User: What surface does this nanobody cover on the putative monooxygenase ycnE from Bacteroidales?

Target: MKRIIRNGLLLCAFCAVLSSVSSCQEKKEAAVAGDTPEVVAKSATVATGEELLIVAHVTVKPEFEAEVIEAFQAVVSETRKEPGNISYNLYQDINDPLKFTFVEEWKSQEAIQSHSASEHFQTFAKAIDGKADLDVSTLKQTF

Starting nanobody: QVQLVESGGGLVQPGRSLRLSCAASGYTSLLLLMAWYRQAPGKQRELVASINFYGFTDYADSVKGRFTISRDNGKNTVYLQMNSLKPEDTAVYYCNVDEEDYWGQGTQVTVSS

Predicted structure:
């Protein structure tokens, strides 16, 4: 009946569905390098009242900085592909280069639970284990 | 070497409150799920409440609305606020991490007049 695919690698078919998110288009004021950064805005969706914000503070141990930053890049890239993710952004403290903050928006609790079970999150969690400290807040908008 | 240390139990009258704490130490991995269980004399250990890394909670029906689980990820510590205590809440309370078969000494909660 159903065939388990052993060679699922070949599917590079993009659903590069650029959803029309006008409100997020404003700007890339990145004064960086002068090249235009590629900003992929997620589609605007109807708010359901189930949306959640995650703020995760990460303090990286100095001896592991390079490999933890590499792990950050991987998890950000894959997480933004999740249909339940509204946004997933990483920020660095302006005074302490070892302090980072994830600011994440999710469609629902179920979306966050799917994220936590994903291969890219499990890989990230394992990669930073013992190399960084995390403090996570999951928030609902009140006003 | 991992260690679970429960505290905050005691003898209280019905209708009173207690706050339990559990410090988890010696773990080298992220603690994805923290929970409180309880065991009354002659009974099996039962789940009371759980809280995952993102703060999503689950409660046994018998404690919903009276007990509140919370955690401090920076300290690897889980708490149980127990309000409106009843005699049937009398048990040894244990914390647990990631559903592993490892248990500390627990903390005794006794609710009686």
């Amino acid at each position: 009946m159903k065939r388990i695919i052993r060679n699922g690698l070949l599917l590079c078919a993009f659903c590069a569905v650029l959803s029309s998110v006008s409100s997020c288009q404003e700007k890339k004021e990145a004064a960086v390098a002068g090249d235009t950064p590629e900003v992929v805005a997620k589609s605007a969706t109807v708010a359901t009242g189930e949306e959640l914000l995650i703020v995760a503070h990460v303090t990286v141990k100095p001896e592991f900085e390079a490999e933890v930053i590499e792990a950050f890049q991987a998890v950000v890239s894959e997480t933004r592909k999740e249909p339940g993710n509204i946004s997933y952004n990483l920020y660095q403290d302006i005074n302490d280069p070892l302090k980072f903050t994830f600011v994440e928006e999710w469609k629902s609790q179920e979306a966050i639970q799917s994220h936590s079970a994903s291969e890219h999150f499990q890989t990230f969690a394992k990669a930073i284990d013992g190399k960084a400290d995390l403090d996570v807040s999951t928030l609902k908008q009140t006003f | 070497q991992v260690q679970l240390v429960e505290s905050g139990g005691g003898l209280v009258q019905p209708g009173r409150s207690l706050r339990l704490s559990c410090a988890a130490s010696g773990y080298t991995s992220l603690l994805l799920l923290m929970a409180w269980y309880r065991q009354a004399p002659g009974k099996q250990r039962e789940l009371v409440a759980s809280i995952n890394f993102y703060g999503f909670t689950d409660y046994a029906d018998s404690v919903k609305g009276r007990f509140t689980i919370s955690r401090d990820n920076g300290k690897n510590t889980v708490y149980l606020q127990m309000n409106s205590l009843k005699p049937e809440d009398t048990a040894v309370y244990y914390c647990n991490v990631d559903e592993e078969d490892y248990w500390g000494q627990g903390t005794q909660v006794t609710v009686s007049s």

Reply: It covers a largely hydrophobic patch where strands meet a helix. In the binder's CDR2, Phe53 rests on target Leu134 and Val136, Tyr54 sits alongside, and Phe56 lies against target Leu52, Gln109, Ile112 and Thr138. Numbering runs sequentially along each chain, without an antibody scheme. All structures and outcomes here are computed predictions, not laboratory measurements.

User: What happens with threonine 28 to valine and tyrosine 54 to lysine in the binder?

Reply: Thr28 grazes target Asp129 and Gly130, while Tyr54 contacts target Ile54, Ile112 and Val136 and has a backbone hydrogen bond to Thr138. The variant badly underperforms the parent, the best design so far, in silico. It cannot be placed reliably, though a charge plausibly suits this greasy patch poorly.

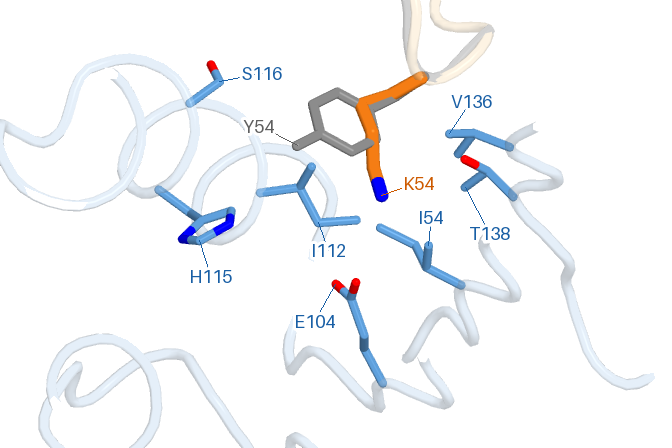
Tyrosine 54 to lysine, overlaid on the parent's pose, with the old side chain gray, the new orange and target residues, including Ile54, Ile112 and Val136, blue. Dashes in these pictures mark polar contacts in a single prediction; only those that persist from model to model count as bonds in the text.

User: And leucine 30 to isoleucine with phenylalanine 53 to isoleucine?

Reply: Leu30, in CDR1, makes a backbone hydrogen bond to target Asp129, and Phe53 covers target Leu134 and Val136. This variant is superior by the score and becomes the parent. In a shifted pose, both positions keep those contacts, Ile30 adds target Ile128 and Leu134, and Phe56 reaches target Gln113. Compact branched side chains may fit here better.

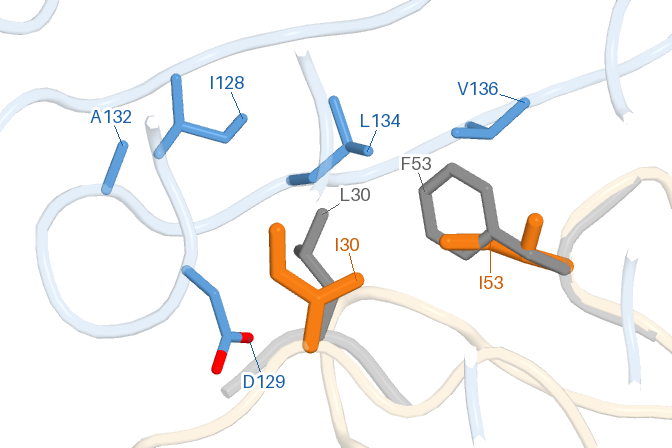
Leucine 30 and phenylalanine 53 to isoleucine near target Ile128, Leu134 and Val136, with the old binder overlaid on the new pose.

User: How about tyrosine 54 to valine with glutamate 99 to threonine?

Reply: Tyr54 now touches target Ser116 as well, while Glu99, in CDR3, has no stable partner. The pair underperforms in silico. Val54 keeps the backbone bond but packs against only target Ile112, and the repositioned binder gains a backbone bond from Ser29 to target Asp129. The lost packing may outweigh that gain.

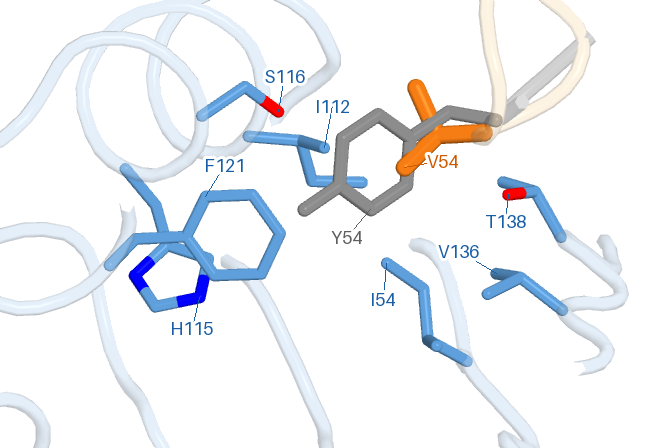
Tyrosine 54 to valine beside target Ile54, Ile112 and Val136.

User: What of asparagine 52 to aspartate with threonine 57 to proline?

Reply: Both lie in CDR2, where Asn52 touches target Leu11 and Thr57 makes no lasting contact. The variant outperforms the parent in silico and replaces it. The pose moves, neither new residue holds the target, and Phe56 leaves target Gln113. Contacts don't explain the gain, although proline might stiffen the loop.

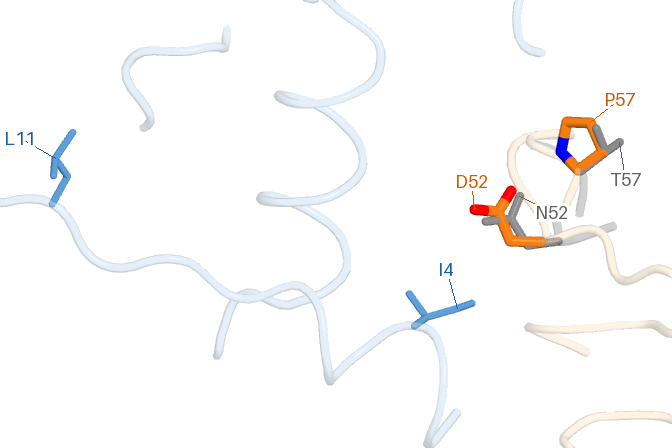
Asparagine 52 to aspartate and threonine 57 to proline, with target Ile4 and Leu11.

User: Serine 29 to phenylalanine, leucine 33 to asparagine and aspartate 98 to threonine?

Reply: Ser29 brushes target Asp129, whereas Leu33 in CDR1 and Asp98 in CDR3 lack stable partners. By the score, this is far inferior. None of the replacements engages, and as the binder shifts, Ile30 loses target Ile128 and Asp129 and Ile53 loses target Leu134. Those losses probably matter, but no single mutation can be blamed.

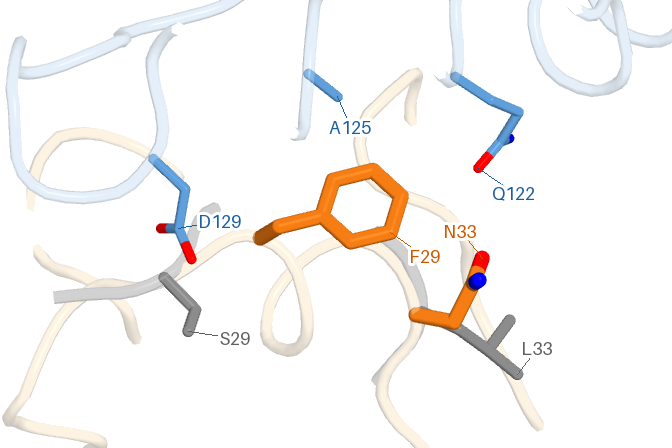
Serine 29 to phenylalanine and leucine 33 to asparagine, with target Gln122, Ala125 and Asp129 and the old binder overlaid on the new pose.

User: What about leucine 33 to histidine with glutamate 99 to aspartate?

Reply: Neither original residue touches the target consistently. The variant is about level with the parent, which stays. The replacements make no lasting contact either, which may explain the tolerance.

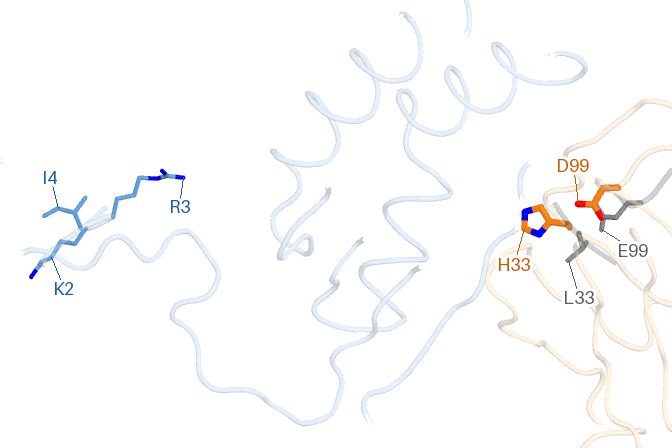
Leucine 33 to histidine and glutamate 99 to aspartate, with target Lys2, Arg3 and Ile4.

User: And leucine 33 to glutamine alone?

Reply: Leu33 has no regular contact to lose. The result is essentially a tie in silico, so leucine remains. The pose changes without Gln33 engaging, suggesting this position contributes little directly.

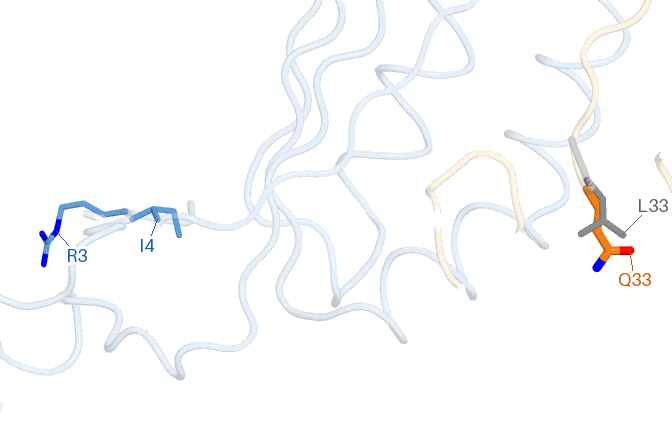
Leucine 33 to glutamine, with target Arg3 and Ile4.

User: How do serine 29 to proline, leucine 32 to methionine and tyrosine 54 to alanine fare?

Reply: Ser29 skims target Asp129, Leu32 in CDR1 has no firm contact, and Tyr54 nestles among target Ile54, Ile112, Ser116 and Val136. The variant roughly matches the parent by the score and is not kept. Ala54 retains only the backbone bond, but in the altered pose Met32 meets target Phe121 and Phe56 regains target Gln113. These gains may offset the missing ring.

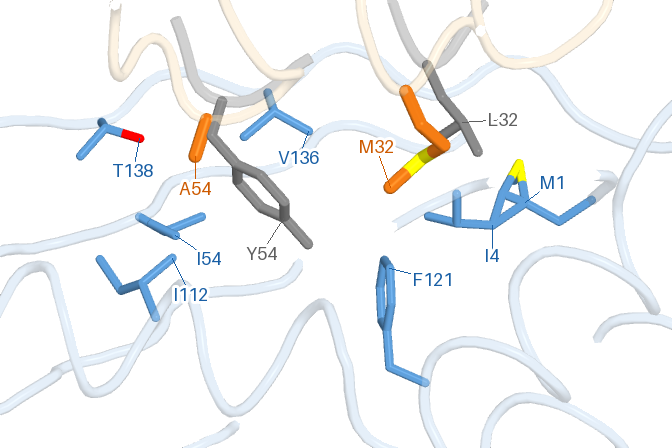
Tyrosine 54 to alanine and leucine 32 to methionine, with target Ile112, Phe121 and Val136.

User: Isoleucine 53 to asparagine with aspartate 98 to glycine?

Reply: Ile53 lies on target Leu134 and Val136, while Asp98 is unengaged. In silico, the variant underperforms by a wide margin. Both replacements merely graze the target. The binder slides, bringing Leu31 onto target Phe124, Ala125 and Leu134, but breaking Ile30's bond to target Asp129 and framework Asn73's contacts with target Asp135 and Val136. A polar amide probably suits that hydrophobic strand poorly.

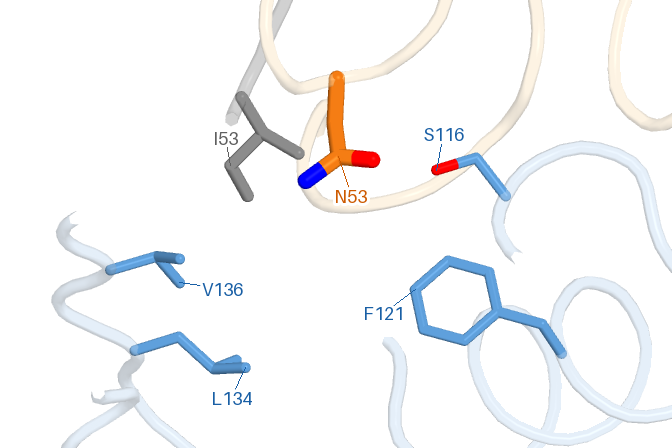
Isoleucine 53 to asparagine, with target Ser116, Phe121, Leu134 and Val136.

User: What comes of leucine 32 to valine, tyrosine 54 to leucine and glutamate 99 to glutamine?

Reply: Of these, only Tyr54 holds the target, in its usual niche. The combination is markedly inferior by the score. The pose shifts, Val32 and Gln99 find no partners, and Leu54 keeps just target Ile112 and the backbone bond. Losing the ring's packing without compensation is a likely cause.

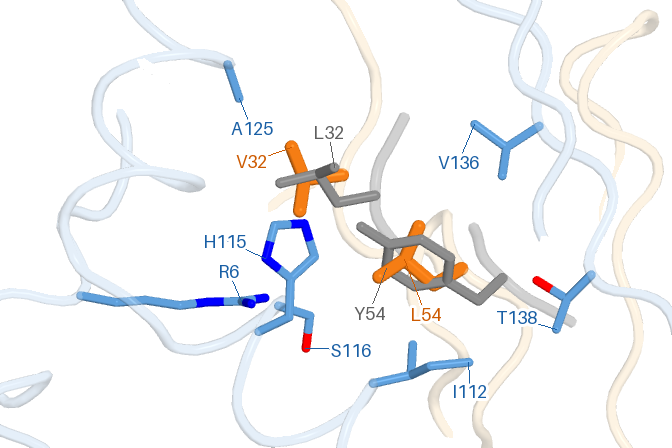
Tyrosine 54 to leucine and leucine 32 to valine, with target Ile112, Ala125 and Val136.

User: And aspartate 98 to asparagine?

Reply: Asp98 has no persistent target contact. This mutation outperforms the parent in silico and is carried forward. Asn98 has none either, so contacts offer no explanation, though removing the negative charge might help.

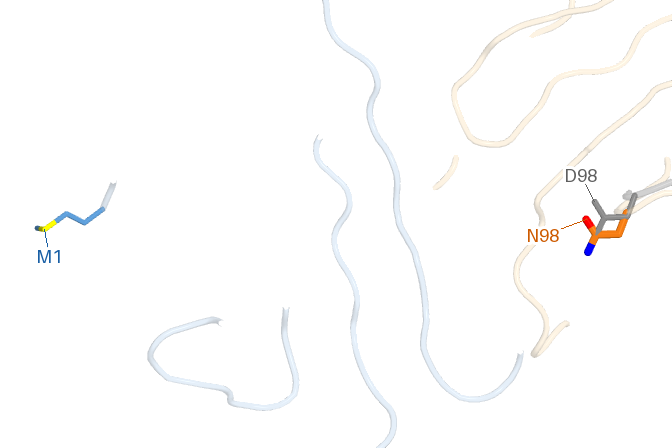
Aspartate 98 to asparagine, with target Met1.

User: Leucine 32 to serine with tyrosine 54 to leucine?

Reply: Leu32 now lightly touches target Phe121 and Ala125, and Tyr54 sits as before. The variant underperforms heavily in silico. Ser32 loses touch, and Leu54 retains only its backbone bond. The shifted binder sets Leu31 on target Ala125 and Phe56 on target Gln113, apparently too little to compensate.

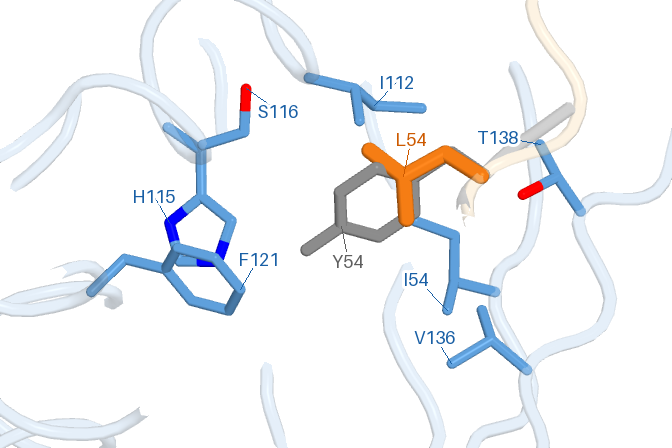
Tyrosine 54 to leucine beside target Ile54, Ile112 and Thr138.

User: What does reverting isoleucine 53 to phenylalanine do?

Reply: Ile53 still covers target Leu134 and Val136. The reversion is far inferior by the score. Phe53 touches the same pair, but the pose moves and Ile30 trades target Leu134 for Ala125. This isolates the value of isoleucine here, and the bulkier ring may displace neighboring CDR1.

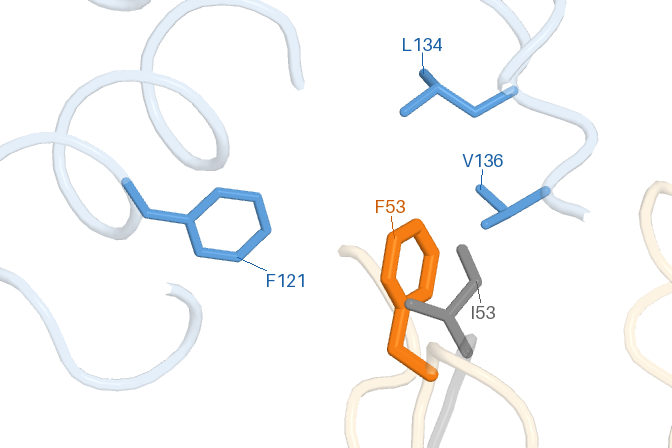
Isoleucine 53 to phenylalanine, with target Phe121, Leu134 and Val136.

User: How about leucine 32 to methionine, tyrosine 54 to phenylalanine and aspartate 58 to alanine?

Reply: Leu32 brushes target Phe121 and Ala125, Tyr54 contacts target Ile54, Ile112, Ser116 and Val136, and Asp58 in CDR2 is unengaged. Superior by the score, this variant becomes the parent. Phe54 keeps all of tyrosine's contacts and joins Met32 against target Phe121, Phe56 regains target Gln113, and Ala58 stays unengaged. A more continuous hydrophobic surface may be responsible, though the mutations' effects cannot be separated.

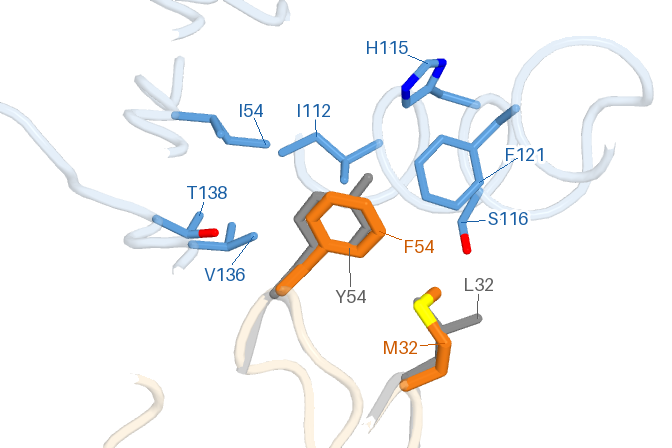
Tyrosine 54 to phenylalanine and leucine 32 to methionine, with target Ile112, Phe121 and Val136.

User: And phenylalanine 54 to histidine?

Reply: Phe54 spans target Ile54, Ile112, Ser116, Phe121 and Val136. Histidine underperforms it in silico. In a shifted pose, His54 packs against and hydrogen bonds to target Thr138 but loses Ser116, Phe121 and Val136, while binder Ser29 bonds to target Asp129. The smaller, more polar ring probably fills this site less well.

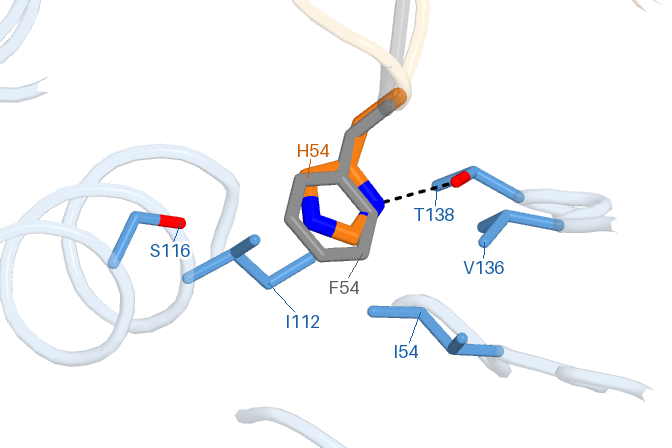
Phenylalanine 54 to histidine near target Ile54, Ile112 and Thr138, with the old binder overlaid on the new pose.

User: Which design is best overall, and what does this target want?

Reply: The best carries Ile30, Met32, Asp52, Ile53, Phe54, Pro57, Ala58 and Asn98. It far outperforms the starting nanobody in silico, with a confidently predicted interface.

Final nanobody: QVQLVESGGGLVQPGRSLRLSCAASGYTSILMLMAWYRQAPGKQRELVASIDIFGFPAYADSVKGRFTISRDNGKNTVYLQMNSLKPEDTAVYYCNVNEEDYWGQGTQVTVSS

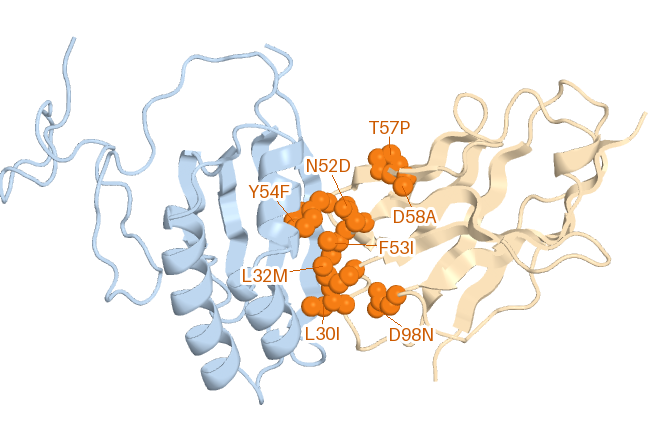
The final complex, with the target pale blue, the binder pale orange and side chains that differ from the start as orange spheres.

The predictions favor a hydrophobic face built from CDR1 and CDR2. Isoleucines at binder positions 30 and 53 cover target Ile128, Leu134 and Val136, and Met32 reaches target Phe121. Aromatic rings at 54 and 56 flank target Ile112. Hydrogen bonds involving backbone link Ile30, Phe54 and framework Asn73 to target Asp129, Thr138 and Val136, respectively. Away from these contacts, asparagine is preferred to aspartate at 98.

They disfavor phenylalanine, and probably polar residues, at 53. At 54, they argue against histidine and, on evidence from combined mutations, against lysine or giving up the ring without new packing nearby, such as Met32 on target Phe121.